# Nanobody variants against a Dermacentor BEN domain-containing protein 5-like

Target sequence: MSAPLSQSSSNIATAAADFTYLDDGTFHLAKGVIVRAEAAFKIMKNIKPTLVVKDTAEAVWGKDVLSKKSVTGVVAPRKKCLGEVAKEPLTPEKVAVVTAMLKHWGAEKKISVETTLQSMGRLLSEKIQDVLKLKRRLQL

Starting nanobody, numbered sequentially rather than by an antibody scheme: QVQLVETGGGLVQPGGSLRLSCTASGFTGPIKSYTWYRQAPGKQRELVAVILRKRRWENYTDSVRGRFTISRDNTKNMVYLQMNSLKPEDTAVYYCNVNNTSSWGQGTQVTVSS

Backbone model:
Amino acid sequence: MSAPLSQSSSNIATAAADFTYLDDGTFHLAKGVIVRAEAAFKIMKNIKPTLVVKDTAEAVWGKDVLSKKSVTGVVAPRKKCLGEVAKEPLTPEKVAVVTAMLKHWGAEKKISVETTLQSMGRLLSEKIQDVLKLKRRLQL
Amino acid sequence: QVQLVETGGGLVQPGGSLRLSCTASGFTGPIKSYTWYRQAPGKQRELVAVILRKRRWENYTDSVRGRFTISRDNTKNMVYLQMNSLKPEDTAVYYCNVNNTSSWGQGTQVTVSS
């Protein structure tokens, strides 16, 4: 049942510090979540905290994955009948990583992020809808 | 303890050039990346440029792209910022960092004024 704690793909002390560019062209956000260095740079260039949330979500999941998820995972009871399938919710651990990146950005910029933190669910839902609108426009 | 020392700042006219240097010491692990930031009075600290130690990858914030060049000397654990075509908007205290450590040097003042 239980597996050993060792993992062949990682070394002891391989955890880079949070919010650090790595020498392989990636960036460690937190908790082992890795994004491309270009994405991290784009996130840190933002001057608005709401854009930090949305850009980080895109970097963490990607547009394709976001289009297949929802914040809560609840199917609307609209009776789209047999065609509507429940979507998986955003993973709480990855949502926490987006939150941590927003806090890091705020600390580096010396900007309060408290109101944005209170709106995380709404912002993530807006980002998912933005991705869905783009996907429908491109007929994919 | 990580120590970061920035040098090379000064007063220059618009259109001028400066070369900043940063030495880093006191590390207990490998250097992976170097970063330059700047902060003007009353403004937020701004990311300027990043360069990786091993891979040939660097990036710049849009306001300095084409004018500033980040480079490094891995044998001396130094990072540089060549700043050309300086504008008054570049006036700030410039800070380097290594591996995005929480330690900061005193920075070096760059003032661009006619």

All structures and binding outcomes below are predictions from modelled interfaces, not measurements.

## 1. Ser33Val

The binder's Ser33, in CDR1, lay against the target's Tyr21 and hydrogen-bonded to its backbone. For the Ser33Val variant, binding probably deteriorated, and the starting design remained the incumbent. The variant could not be placed reliably on the target. Valine is branched and lacks a hydroxyl, so it may suit this spot beside the target backbone less well than serine.

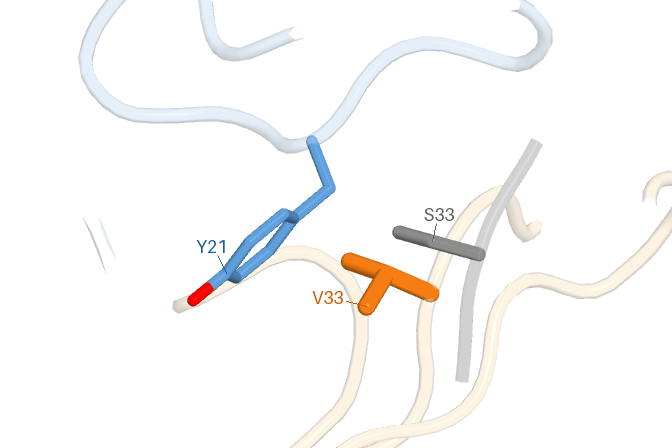
Ser33Val near target Tyr21, with the old side chain in gray, the new one in orange and target residues in blue. Only one of the repeated predictions is pictured each time, with dashes for its possible hydrogen bonds; the text follows the consensus of the predictions, so the two can differ.

## 2. Leu52Phe

In CDR2, the binder's Leu52 rested against target Asp23. Swapping it for phenylalanine rendered the binder far less sticky in the prediction, and the leucine stayed. No dependable binding geometry emerged. Both residues are hydrophobic, which suggests that the larger, rigid ring was a poor fit.

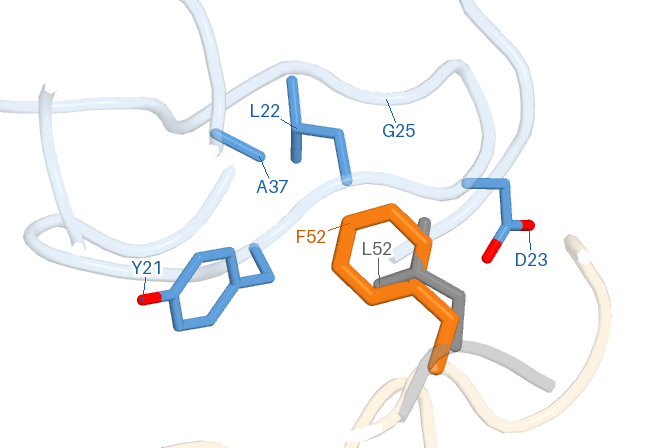
Leu52Phe with target Tyr21, Leu22, Asp23, Gly25 and Ala37.

## 3. Leu52Lys

This swap put a positive charge in place of the same leucine, next to the target's acidic Asp23. Against the incumbent, predicted binding was far worse, and the swap was dropped. The model again left the binder's placement uncertain. A nearby acid does not guarantee a salt bridge, and lysine may have forfeited the compact nonpolar packing of leucine.

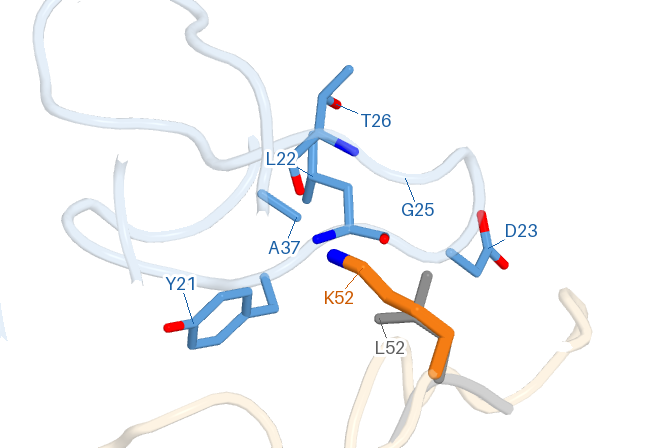
Leu52Lys laid onto the earlier design's pose, near target Tyr21, Asp23 and Gly25.

## 4. Asn100Gln

The binder's Asn100, in CDR3, hydrogen-bonded to the backbone of target Phe19. Owing to Asn100Gln, the modelled complex strengthened, and this variant became the incumbent. Gln100 gave up that bond and leaned on target Tyr21, while binder Leu47 gained contact with target Met44 and binder Arg55 with target Gly25. The benefit may have come from a small resettling of the whole interface.

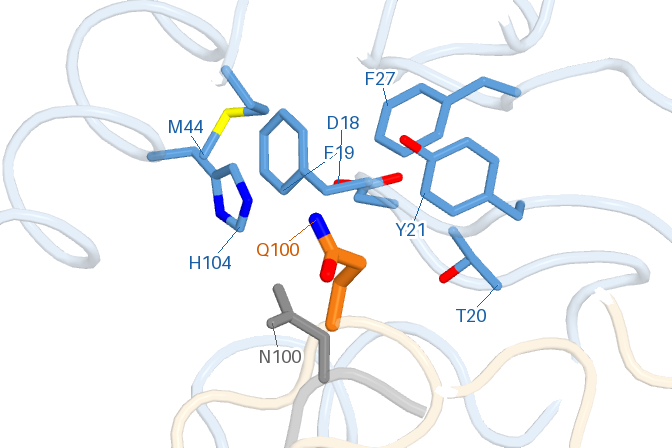
Asn100Gln among target residues including Phe19, Thr20 and Tyr21.

## 5. Asn59Thr

Asn59, in the binder's CDR2, sat against Phe41 on a target helix. For the Asn59Thr variant, binding probably deteriorated sharply, so asparagine was retained. The prediction settled on no trustworthy arrangement. A flat amide may lie against the aromatic ring better than a short, branched side chain does.

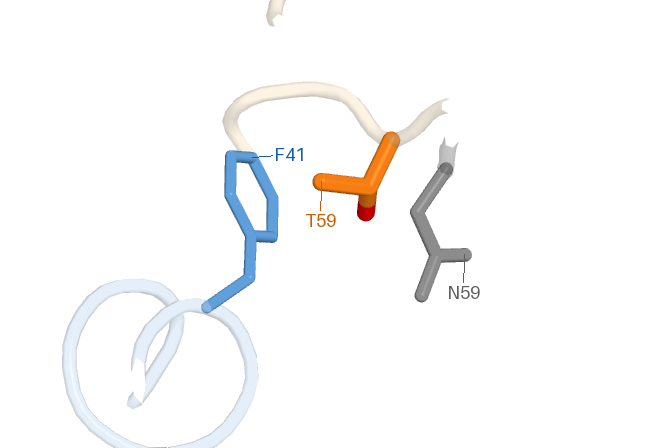
Asn59Thr beside target Phe41.

## 6. Asn97His

The binder's Asn97, in CDR3, had no consistent contact with the target. Asn97His rendered the binder much stickier in the model and was carried forward. His97 formed a hydrogen bond to Glu108 on a target helix. The imidazole reaches farther than asparagine's amide and can donate to a carboxylate, which probably turned an idle position into an anchor.

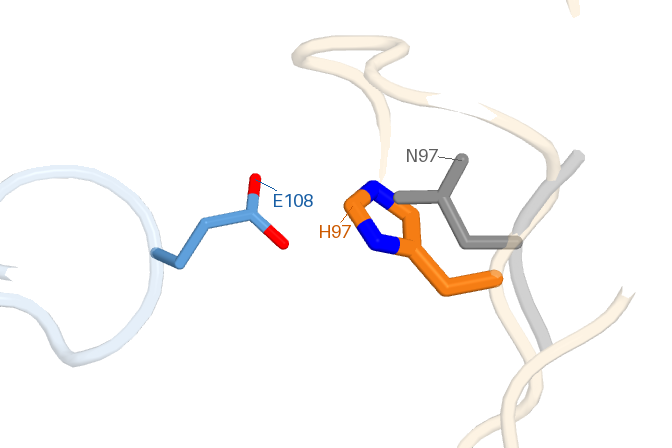
Asn97His beside target Glu108.

## 7. Leu52Phe and Gln100Met

In the incumbent's model, binder Leu52 now lay against target Tyr21, and binder Gln100 only grazed target Thr20. With phenylalanine and methionine in their places, predicted binding was far worse, and neither was kept. The binder had no well-defined position on the target. Leu52Phe had been damaging alone and could account for the result, leaving the effect of methionine unknown.

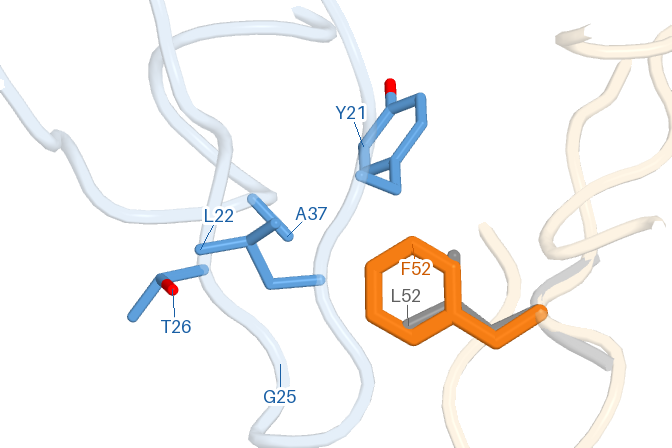
Leu52Phe, with the variant laid onto the earlier design's pose, near target Tyr21, Leu22 and Gly25.

## 8. Gln100Thr

This swap shortened binder Gln100, with its marginal contact to target Thr20, to a hydroxyl-bearing residue. The modelled complex held about as well as before, and the incumbent stood. Thr100 hydrogen-bonded to the backbone of target Phe19 and touched both that residue and target His104. These added contacts brought no clear gain, suggesting that the position accommodates polar residues in more than one way.

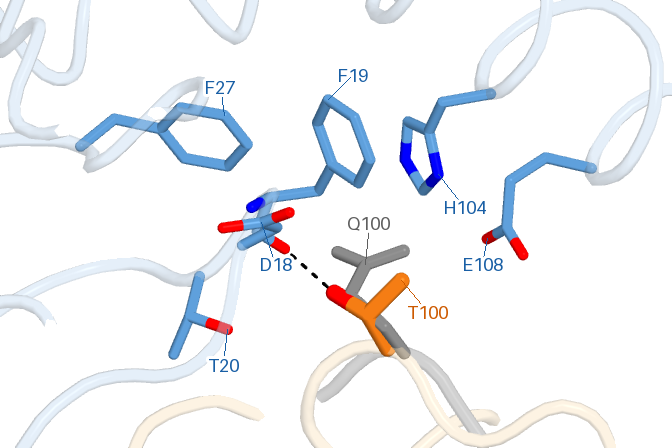
Gln100Thr among target residues including Phe19, Thr20 and His104.

## 9. Lys54Arg and Asn59Leu

In CDR2, binder Lys54 lay against target Asp23, and binder Asn59 against target Phe41. For the variant carrying both swaps, binding probably deteriorated greatly, and the pair was discarded.

Locally, both looked favorable: Arg54 formed a salt bridge with Asp23, and Leu59 touched target Ala37, Glu38 and Phe41. However, binder Arg55 lost its hydrogen bond to the target's Asp24 backbone and its contact with Gly25, and binder Trp57 lost contact with target Tyr21. The swaps may have displaced CDR2, though neither was tested alone.

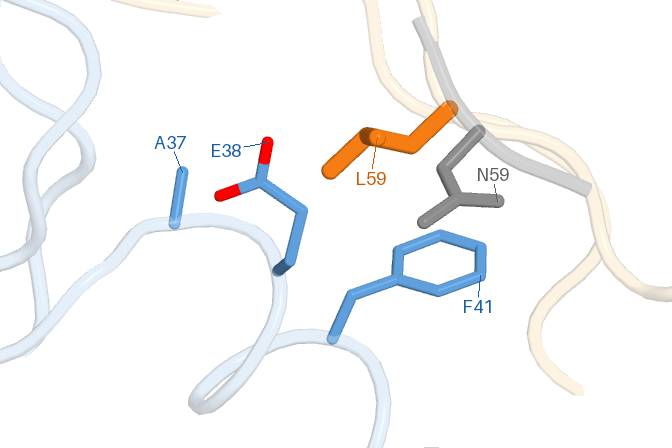
Asn59Leu with target Ala37, Glu38 and Phe41.

## 10. Leu52Asn and Thr101Ile

Binder Leu52 rested on target Tyr21, while Thr101, in CDR3, just brushed target Glu108. Together, Leu52Asn and Thr101Ile rendered the binder less sticky in the prediction, and the incumbent was unchanged.

Asn52 hydrogen-bonded to the backbone of target Leu22, and Ile101 found no lasting partner. Binder Trp57, His97 and Asn99 gained contacts with target Phe41, Glu108 and the Phe19 backbone, respectively, but binder Arg55 again lost its backbone bond to Asp24 and its contact with Gly25. Losing the leucine's packing would fit the earlier swaps at position 52, although Ile101 may have contributed.

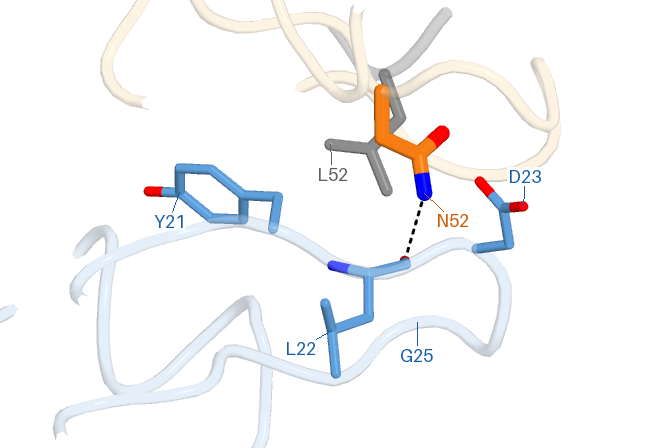
Leu52Asn with target Tyr21, Leu22, Asp23 and Gly25.

## 11. Lys54Thr

This swap removed the positive charge of binder Lys54, which lay against Asp23 in a target loop. Predicted binding was about equivalent to the incumbent's, so lysine stayed. Thr54 hydrogen-bonded to Asp23, suggesting that a neutral polar contact served as well as the lysine.

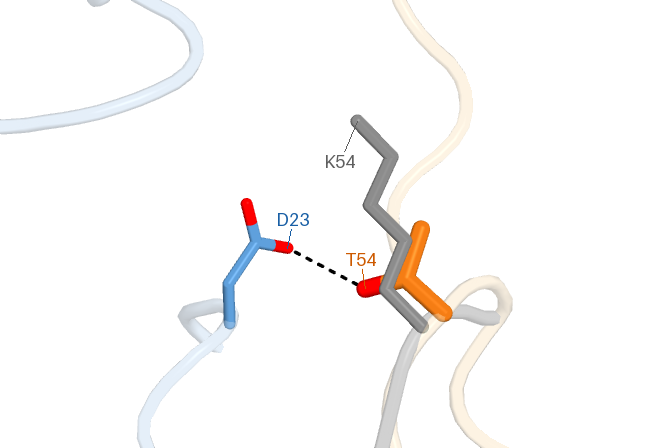
Lys54Thr beside target Asp23.

## 12. Arg55Tyr and Gln100Ser

Binder Arg55, in CDR2, covered target Asp24 and Gly25 and hydrogen-bonded to the Asp24 backbone, while binder Gln100 skimmed target Thr20. Owing to the two swaps, the modelled complex strengthened, and the variant became the incumbent.

Tyr55 kept the packing on Asp24 and Gly25 without the hydrogen bond. Ser100 touched target Phe19 and bonded to its backbone, and binder Trp57 gained contact with target Phe41. An aromatic ring may lie well over a glycine-containing loop, and serine can approach a backbone closely, but their contributions could not be separated.

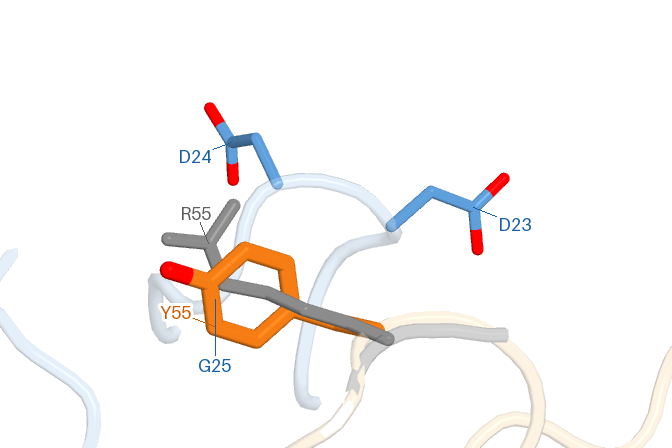
Arg55Tyr with target Asp23, Asp24 and Gly25.

## 13. Lys54Asn

Binder Lys54 still rested against target Asp23. For the Lys54Asn variant, binding probably persisted about unchanged, and the swap was not adopted. Asn54 both touched Asp23 and hydrogen-bonded to it. As with threonine, the result suggested that this position did not need a charge.

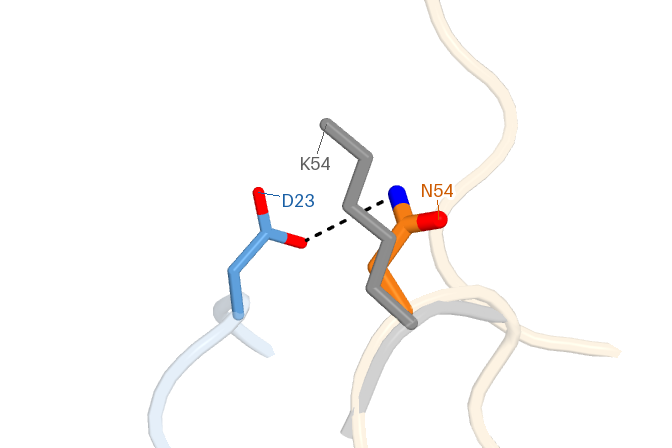
Lys54Asn beside target Asp23.

## 14. Lys32Tyr

In CDR1, binder Lys32 lay along target Thr20 and formed a salt bridge with target Asp23. Lys32Tyr rendered the binder far less sticky in the model, so lysine was kept. Tyr32 touched both residues but could not form the ion pair, and the binder's framework residues Tyr37 and Arg45 lost contact with target Lys109. Lys32, unlike Lys54, appeared to be the important charged partner of Asp23, and its loss may have shifted the whole binder.

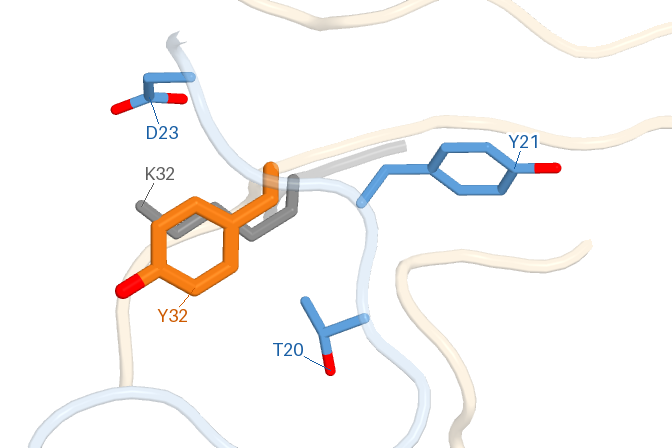
Lys32Tyr with target Thr20, Tyr21 and Asp23.

## 15. Trp57Ala

Binder Trp57, in CDR2, spanned target Tyr21, Ala37, Glu38 and Phe41 and hydrogen-bonded to Glu38. Against the incumbent, the alanine variant was predicted to bind far worse and was set aside. No credible docking arrangement was found. A methyl group offers neither the indole's broad surface nor its donor, so the swap probably removed a central anchor.

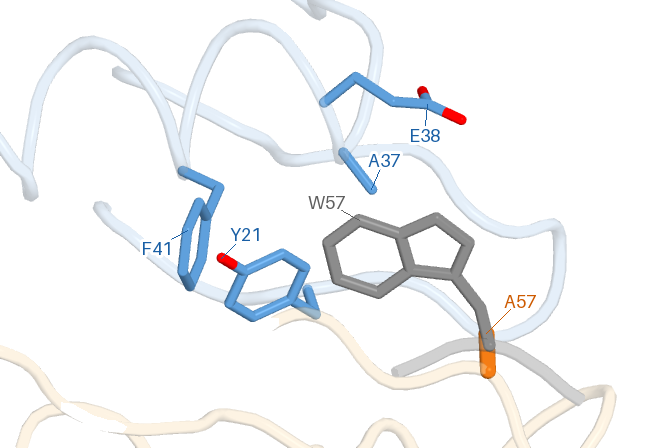
Trp57Ala laid onto the earlier design's pose, with target Tyr21, Ala37, Glu38 and Phe41.

## 16. Asn59Ser and Thr101Tyr

Binder Asn59 sat against target Phe41, and binder Thr101 had only a glancing contact with target Glu108. Owing to this pair of swaps, the modelled complex weakened greatly, and the incumbent was retained.

Ser59 still touched Phe41, and Tyr101 made no persistent contact, but binder Trp57 lost its packing on target Tyr21 and its hydrogen bond to Glu38. Trp57 had also parted from Tyr21 in the variant containing Leu59, so Asn59 may help to position it. An effect of Tyr101 could not be excluded.

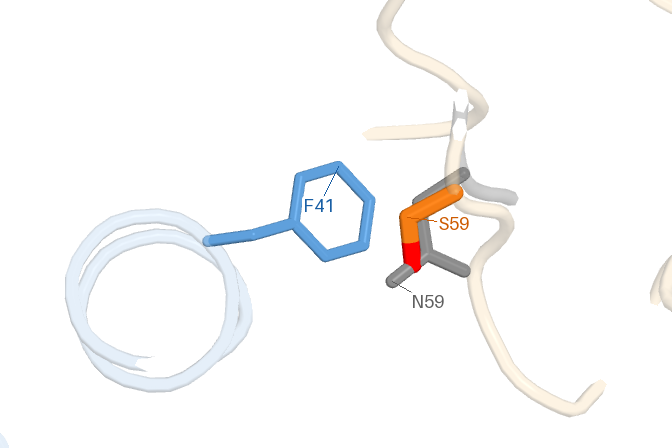
Asn59Ser beside target Phe41.

## Final design

The best design was the variant from section 12, carrying Arg55Tyr, Asn97His and Asn100Ser relative to the start. It was predicted to bind far better than the starting nanobody, with a confidently modelled interface.

Final sequence: QVQLVETGGGLVQPGGSLRLSCTASGFTGPIKSYTWYRQAPGKQRELVAVILRKYRWENYTDSVRGRFTISRDNTKNMVYLQMNSLKPEDTAVYYCHVNSTSSWGQGTQVTVSS

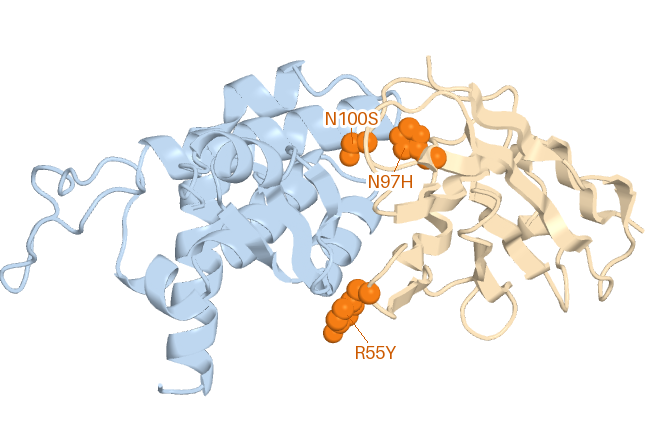
The final complex, with the target in pale blue, the binder in pale orange and the side chains that differ from the start as orange spheres.

## What the predictions favor

The predictions favored hydrophobic cover for the target's Tyr21 and Phe41, led by binder Trp57 and accompanied by Leu52 and Val50. Three target acids had specific partners on the binder: Lys32 for Asp23, Trp57 for Glu38 and His97 for Glu108, the last giving the largest predicted gain from a single swap. Framework contacts with the target's Met44, Lys45, Ile47 and Lys109 to Ile111 completed the interface but were not tested directly.

On the binder, small polar residues were favored at positions 33 and 59, specifically serine and asparagine. Position 54 accepted lysine, threonine or asparagine, and position 100 accepted glutamine or threonine. Tyr55 and Ser100 were favored as a pair.

The predictions argued against shrinking Trp57, replacing the charge of Lys32 with a ring, or changing Leu52 or Asn59, where every variant tried fared worse. Larger hydrophobic residues at position 101 found no steady partner. New local contacts did not ensure better predicted binding, particularly when existing CDR2 contacts were lost alongside them.